# Substitutions in a nanobody against an EthD domain-containing protein

The target was an EthD domain-containing protein from Exophiala mesophila.

Target sequence: MTANPGTIALHVLYPRDETSTFNLEYYLSTHMALAEKAWKEHGLLTYNVIEAPDPKSPYSIATFLTWEARGESGMDGVMAGFASELGKALAEDVPNFSNRTPAVVVGPVKASNSV

Starting nanobody, numbered sequentially along the chain: DVQLVESGGGLVQAGGSLRVSCAASGRTFGIAAMGWFRQAPGKEREFVAAITSSDGSTYYADSVKGRFTISRDSAKNTVYLQMNSLKPEDTAVYYCAANRFDFDNLLYEEGVYHYWGQGTQVTVSS

Here is the predicted structure of the unmutated complex.
Amino acid sequence: MTANPGTIALHVLYPRDETSTFNLEYYLSTHMALAEKAWKEHGLLTYNVIEAPDPKSPYSIATFLTWEARGESGMDGVMAGFASELGKALAEDVPNFSNRTPAVVVGPVKASNSV
Amino acid sequence: DVQLVESGGGLVQAGGSLRVSCAASGRTFGIAAMGWFRQAPGKEREFVAAITSSDGSTYYADSVKGRFTISRDSAKNTVYLQMNSLKPEDTAVYYCAANRFDFDNLLYEEGVYHYWGQGTQVTVSS
């Protein structure tokens, strides 16, 4: 196993409870297409979207994204993506598919391996 | 789709106190954090304080820690910045900001905020 210091991971987690709603078709067809357009130039490499199989899971949808590390800290690309005009449009789009505030975890990948 | 309106700015003597407020209206459901930034003439806008909706956690710039307190009234979608022991260096336009993502340790970055108020002037005379 080797570290991959050239990438940043961004996890976006949508909470679930009895009142939460999530429009997965809109998310996949519209929101994520906008995310690709908004963030490709800022270093977005890949993403995976999962739907939690257990309906009692505290999260319904989770999106795992990877980015090129840029700048001295590694974080310049992902931060530029957040700050871009289309990145702001992505944040404003959240109420169109979800009634919950997503939790976000972002940071350098410290290890990865193929087994 | 969210409007932020600041109020409470004004002129105050050094050593004094002032409280500024920010009211959010419009599509306010799902706001994750609100905060304050300030911009002095000729300077870049800088982080002052932030508070999260999830658990009320607060964050402060080192320059204001111990003197300023951020708080919120969730029933009114309003955040407050209580500014004590004011110094001439605190003179600035104070901007309210809000976002929709519950970040961990990025709330000091203005780029993670999507909604901004027009600002309220705070002037601290010596």

All structures and binding changes here were computed from predicted interfaces, and none was measured.

## Round 1

Changing the binder's CDR3 phenylalanine 101 to tyrosine enhanced predicted binding. The ring kept the target's Ala91, Pro102 and Val104, traded Val94 for Phe82, and hydrogen-bonded to the Ala91 backbone. Tyrosine probably suited this greasy site by keeping an aromatic ring while adding a polar tip. The variant became the current lead.

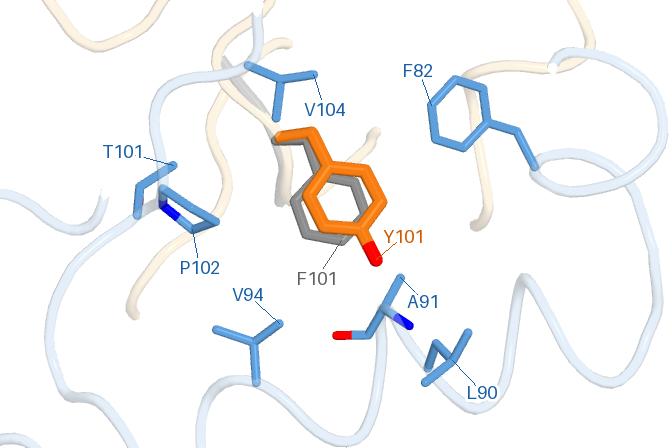
Phenylalanine 101 to tyrosine near the target's Phe82, Ala91 and Val104, with the old side chain gray, the new one orange and target residues blue. In every panel, a dashed line is a polar contact in that particular model; only those that persist from model to model count as bonds in the text.

## Round 2

With CDR3 leucine 106 changed to tyrosine, the modelled complex was more stable. Leucine had touched only the target's strand residue Val106, whereas the ring also reached the helical Met75 and Met79. Flexible methionines pack well around aromatic rings, which may have outweighed the loss of binder Tyr101's hydrogen bond. The substitution was kept.

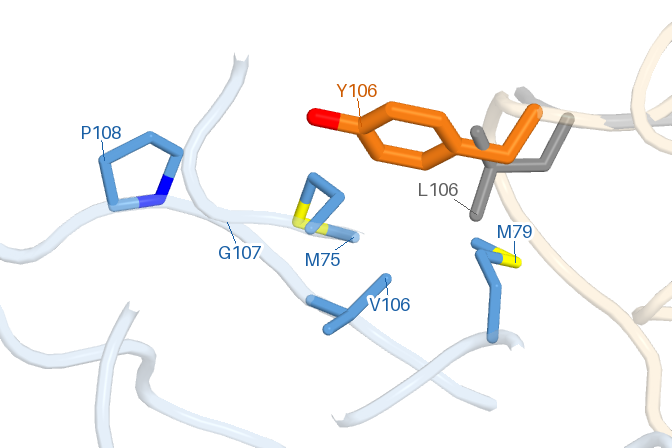
Leucine 106 to tyrosine beside the target's Met75, Met79 and Val106.

## Round 3

As a result of glycine 111 to glutamate and valine 112 to isoleucine, both in CDR3, predicted affinity rose. Glycine had only grazed the target, while glutamate lay against its Met79 and Ala83. Isoleucine met Met79 as valine had. Fuller coverage of the helix may have helped, though neither substitution was tested alone. Both were carried forward.

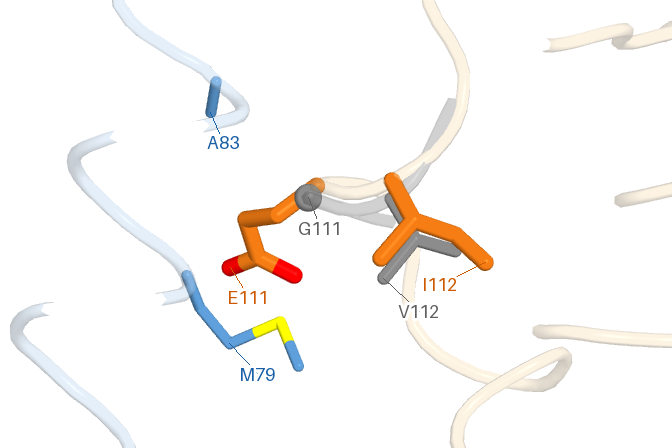
Glycine 111 to glutamate and valine 112 to isoleucine by the target's Met79 and Ala83.

## Round 4

The variant combining CDR1 arginine 27 to serine with glutamate 111 to valine was predicted to engage the target far more weakly. Valine retained the target's Met79 and Ala83, but serine lost arginine's packing on Pro95 and hydrogen bond to Asn96. The shortened side chain at 27 was therefore the likelier cause. The current lead stood.

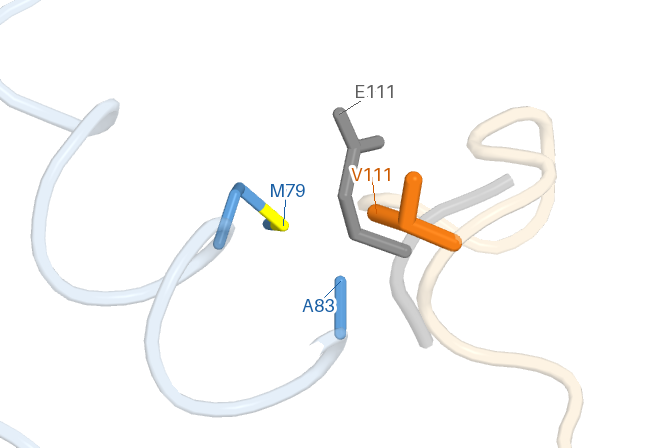
Glutamate 111 to valine next to the target's Met79 and Ala83.

## Round 5

Changing CDR3 glutamate 110 to glutamine left predicted binding about the same. Neither residue made lasting contact with the target, so the charge apparently mattered little. The substitution was not kept.

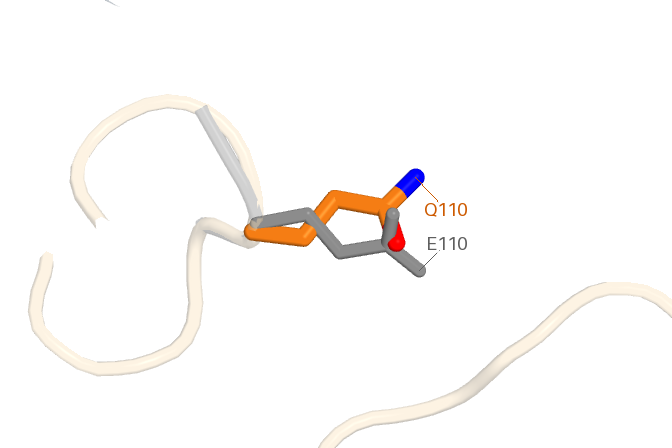
Glutamate 110 to glutamine, with no target residue near enough to be drawn.

## Round 6

With CDR3 phenylalanine 103 changed to alanine, the modelled complex was much less stable. The ring had covered the target's Phe82, Val104 and Val106, while alanine just brushed Val104. Binder Glu109 and Ile112 also left Met79. New contacts, from Ile112 to the target's Phe82 and from Tyr106 to its Val106 backbone, did not compensate. The ring appeared to be a hydrophobic anchor, and the current lead retained it.

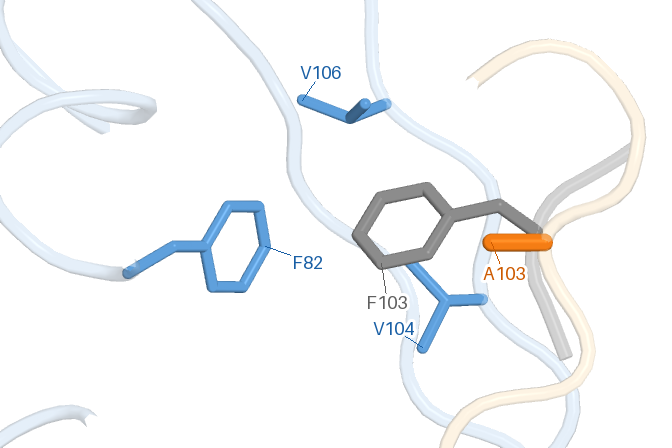
Phenylalanine 103 to alanine facing the target's Phe82, Val104 and Val106.

## Round 7

As a result of CDR3 arginine 100 to asparagine and phenylalanine 103 to leucine, predicted affinity fell sharply. Asparagine kept the target's Ala91 but lost Pro95, and leucine kept Phe82 and Val104 but lost Val106. In CDR1, Arg27 and Gly30 lost their hydrogen bonds to the target, despite new contacts from the binder's Phe29 and Tyr115. Either smaller side chain could have loosened the fit. Both were dropped.

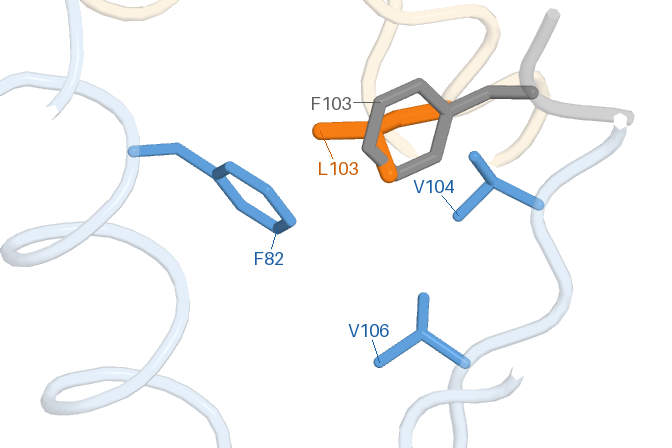
Phenylalanine 103 to leucine against the target's Phe82, Val104 and Val106.

## Round 8

The variant with phenylalanine 103 to glycine and isoleucine 112 to arginine showed far weaker predicted engagement. It could not be placed reliably on the target, so its contacts were unknown. Removing the ring plausibly did harm, as with alanine, and a charge beside the target's Met79 may have added to it. The current lead was unchanged.

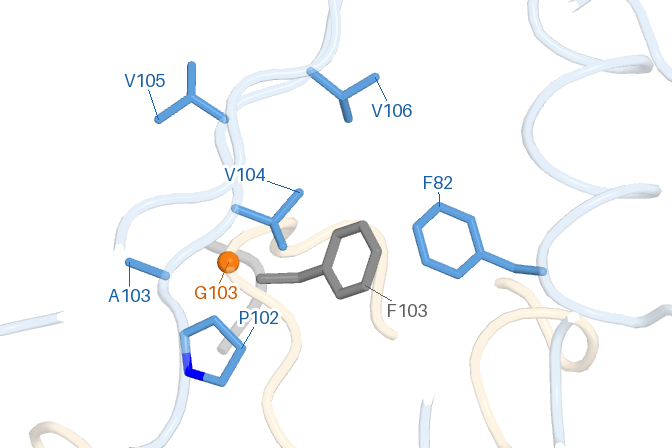
Phenylalanine 103 to glycine, laid onto the earlier design's pose near the target's Phe82, Val104 and Val106.

## Round 9

Changing CDR1 isoleucine 31 to threonine and tyrosine 101 to valine greatly diminished predicted binding. Position 31 only skimmed the target's Thr101 in either form. Valine held the target's Pro102 and Val104 but lost Phe82 and Ala91, suggesting it was too short to span strand and helices. Binder Arg27 and Gly30 again lost hydrogen bonds, while His114 and Tyr115 gained them. Neither substitution was kept.

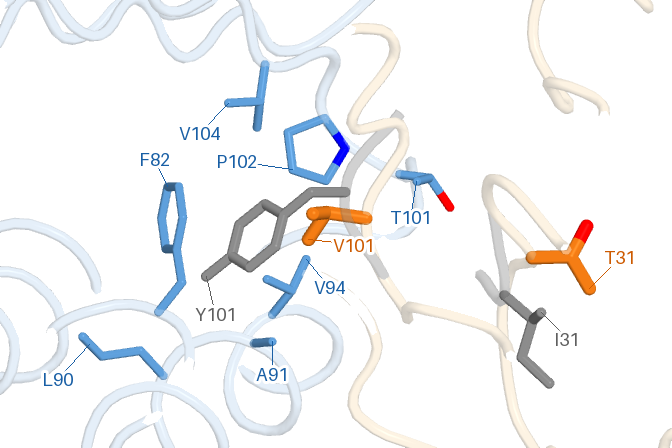
Tyrosine 101 to valine and isoleucine 31 to threonine near the target's Phe82, Ala91, Thr101 and Val104.

## Round 10

With arginine 100 changed to leucine and glutamate 111 to glutamine, the modelled complex was less stable. Glutamine preserved the contacts with the target's Met79 and Ala83. Leucine kept Ala91 but exchanged Pro95 for Glu92, and binder Arg27 came away from Pro95 and Asn96, although Tyr115 gained contacts. As in round 7, Arg100 seemed to help seat CDR1. The current lead stood.

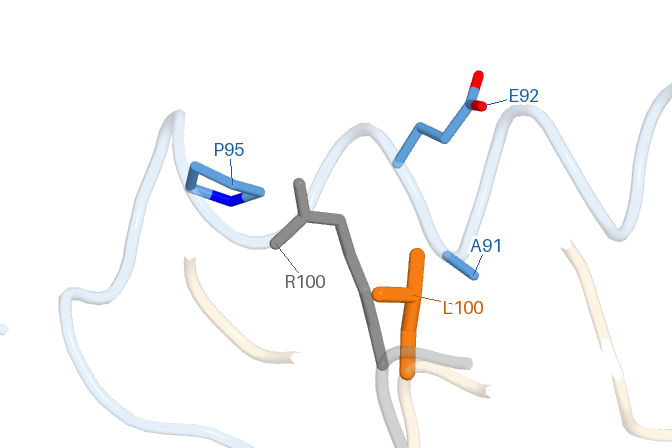
Arginine 100 to leucine beside the target's Ala91, Glu92 and Pro95.

## Round 11

As a result of CDR3 glutamate 109 to tyrosine and tyrosine 115 to valine, predicted affinity increased. Tyr109 rested on the target's Met79 as glutamate had, but with a more hydrophobic face. Val115 largely withdrew from the target's Glu92. Binder Arg100 now lay against that glutamate, and Arg27 made a salt bridge with it and a hydrogen bond to its backbone. Valine may have made room for the arginines, though the substitutions were not separated. This became the current lead.

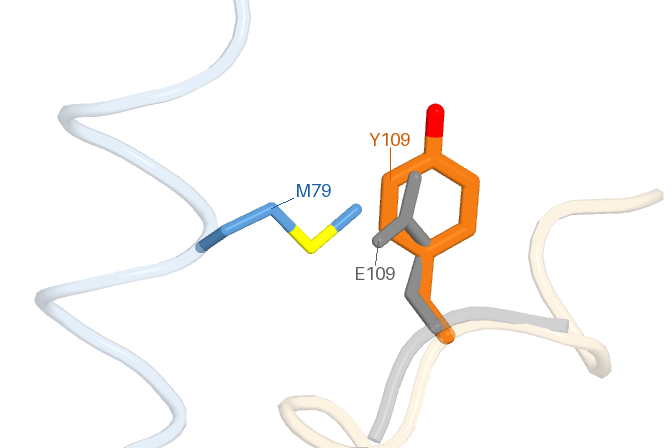
Glutamate 109 to tyrosine at the target's Met79.

## Round 12

The variant with CDR1 phenylalanine 29 to tryptophan and tyrosine 106 to phenylalanine had weaker predicted engagement. Phe29 had only grazed the target's Pro95, whereas tryptophan packed against Pro95, Ser98 and Asn99. Phe106 kept tyrosine's partners, while binder Ile112 slipped off Met79. These contacts did not clearly explain the decline, and both substitutions were dropped.

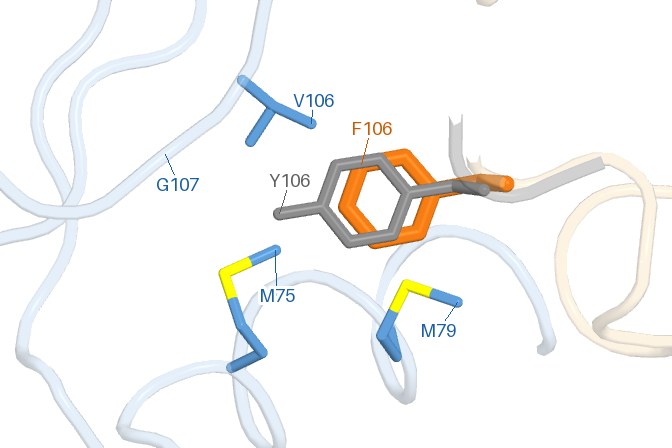
Tyrosine 106 to phenylalanine among the target's Met75, Met79 and Val106.

## Round 13

Changing phenylalanine 29 to tyrosine and CDR3 tyrosine 108 to aspartate enhanced predicted binding. Where phenylalanine had scarcely made contact, Tyr29 packed against the target's loop at Asn99 and hydrogen-bonded to that residue's backbone and to the target's Arg100. Position 108 had no stable contact before or after. A hydroxyl suits a polar loop, but the gain could not be assigned to either substitution. Both were kept.

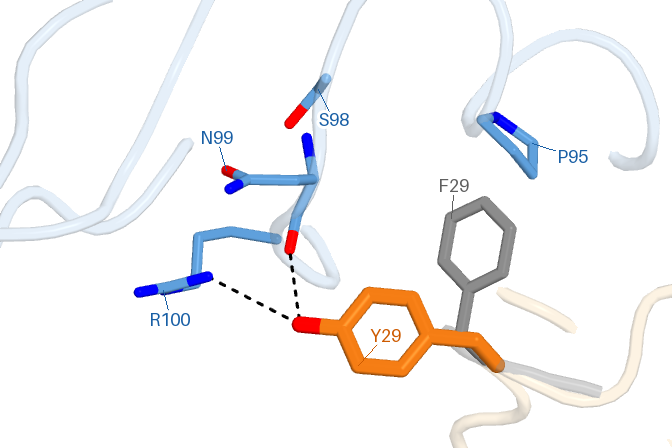
Phenylalanine 29 to tyrosine by the target's Pro95, Asn99 and Arg100.

## Round 14

With tyrosine 29 changed to asparagine, the modelled complex was about as stable as before. Asparagine gave up all of tyrosine's contacts with the target's Asn99 and Arg100. Those contacts thus seemed dispensable, leaving the gain in round 13 unexplained. The current lead kept Tyr29.

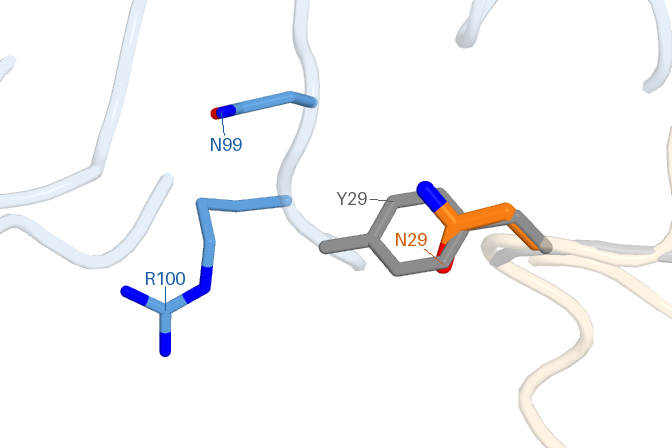
Tyrosine 29 to asparagine near the target's Asn99 and Arg100.

## Round 15

As a result of CDR1 glycine 30 to asparagine and tyrosine 101 to glutamine, predicted affinity dropped steeply. Asn30 kept the backbone hydrogen bond to the target's Thr101 and added a bond to the backbone of its Arg100. Gln101 held the target's Ala91 and Val104 but lost Phe82 and Pro102. Binder Tyr29 lost its hydrogen bonds while gaining contact with Pro95, and Arg27 lost its bond to the Glu92 backbone. As in round 9, the missing ring was the likelier cause, though it was not isolated. Neither substitution was kept.

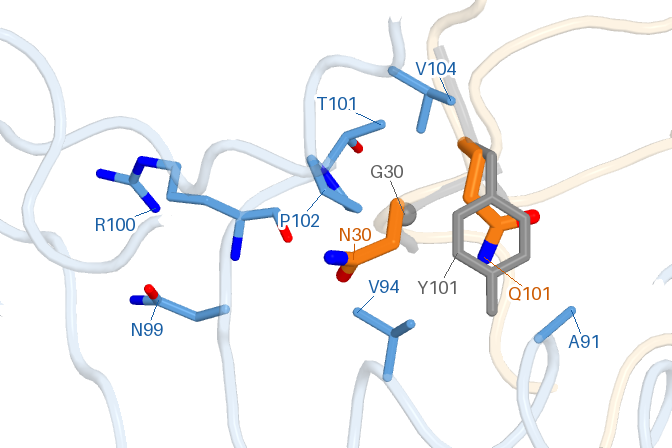
Tyrosine 101 to glutamine and glycine 30 to asparagine near the target's Ala91, Arg100, Thr101 and Val104.

## The final design

The best design came from round 13 and combined the substitutions of rounds 1, 2, 3, 11 and 13. Its interface was modelled with confidence, and it was predicted to bind far better than the starting nanobody.

Final sequence: DVQLVESGGGLVQAGGSLRVSCAASGRTYGIAAMGWFRQAPGKEREFVAAITSSDGSTYYADSVKGRFTISRDSAKNTVYLQMNSLKPEDTAVYYCAANRYDFDNYLDYEEIYHVWGQGTQVTVSS

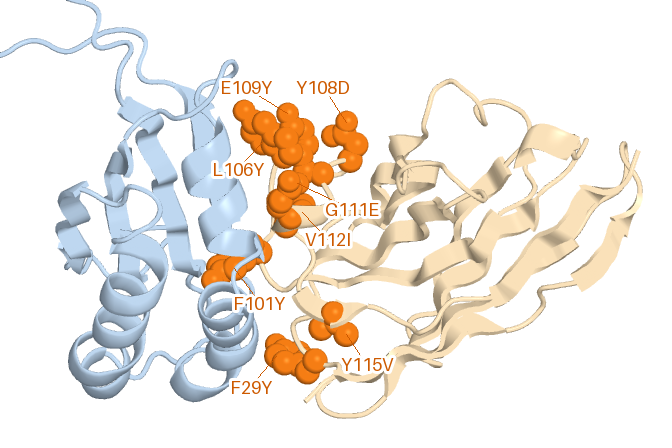
The whole final complex, with the target pale blue, the binder pale orange and side chains that differ from the start as orange spheres.

## What the target wants from a binder

The predictions favored large aromatic side chains on the hydrophobic surface between the target's helices and strand. These were Tyr101 against the target's Phe82, Ala91, Pro102 and Val104, Phe103 against Phe82, Val104 and Val106, and Tyr106 against Met75, Met79 and Val106. Binder Asp102, never varied, paired its backbone with the target's Pro102 and Val104, while Tyr109, Glu111 and Ile112 covered Met79.

Around the target's Glu92 and Pro95, the predictions favored long, positive side chains at binder positions 27 and 100, with both arginines forming salt bridges to Glu92 in the final model. Position 110 tolerated glutamine and position 29 asparagine.

The changes to avoid were shrinking the rings at binder positions 101 and 103 and replacing either arginine. Every variant that did so had weaker predicted binding, although only alanine at 103 was tested alone.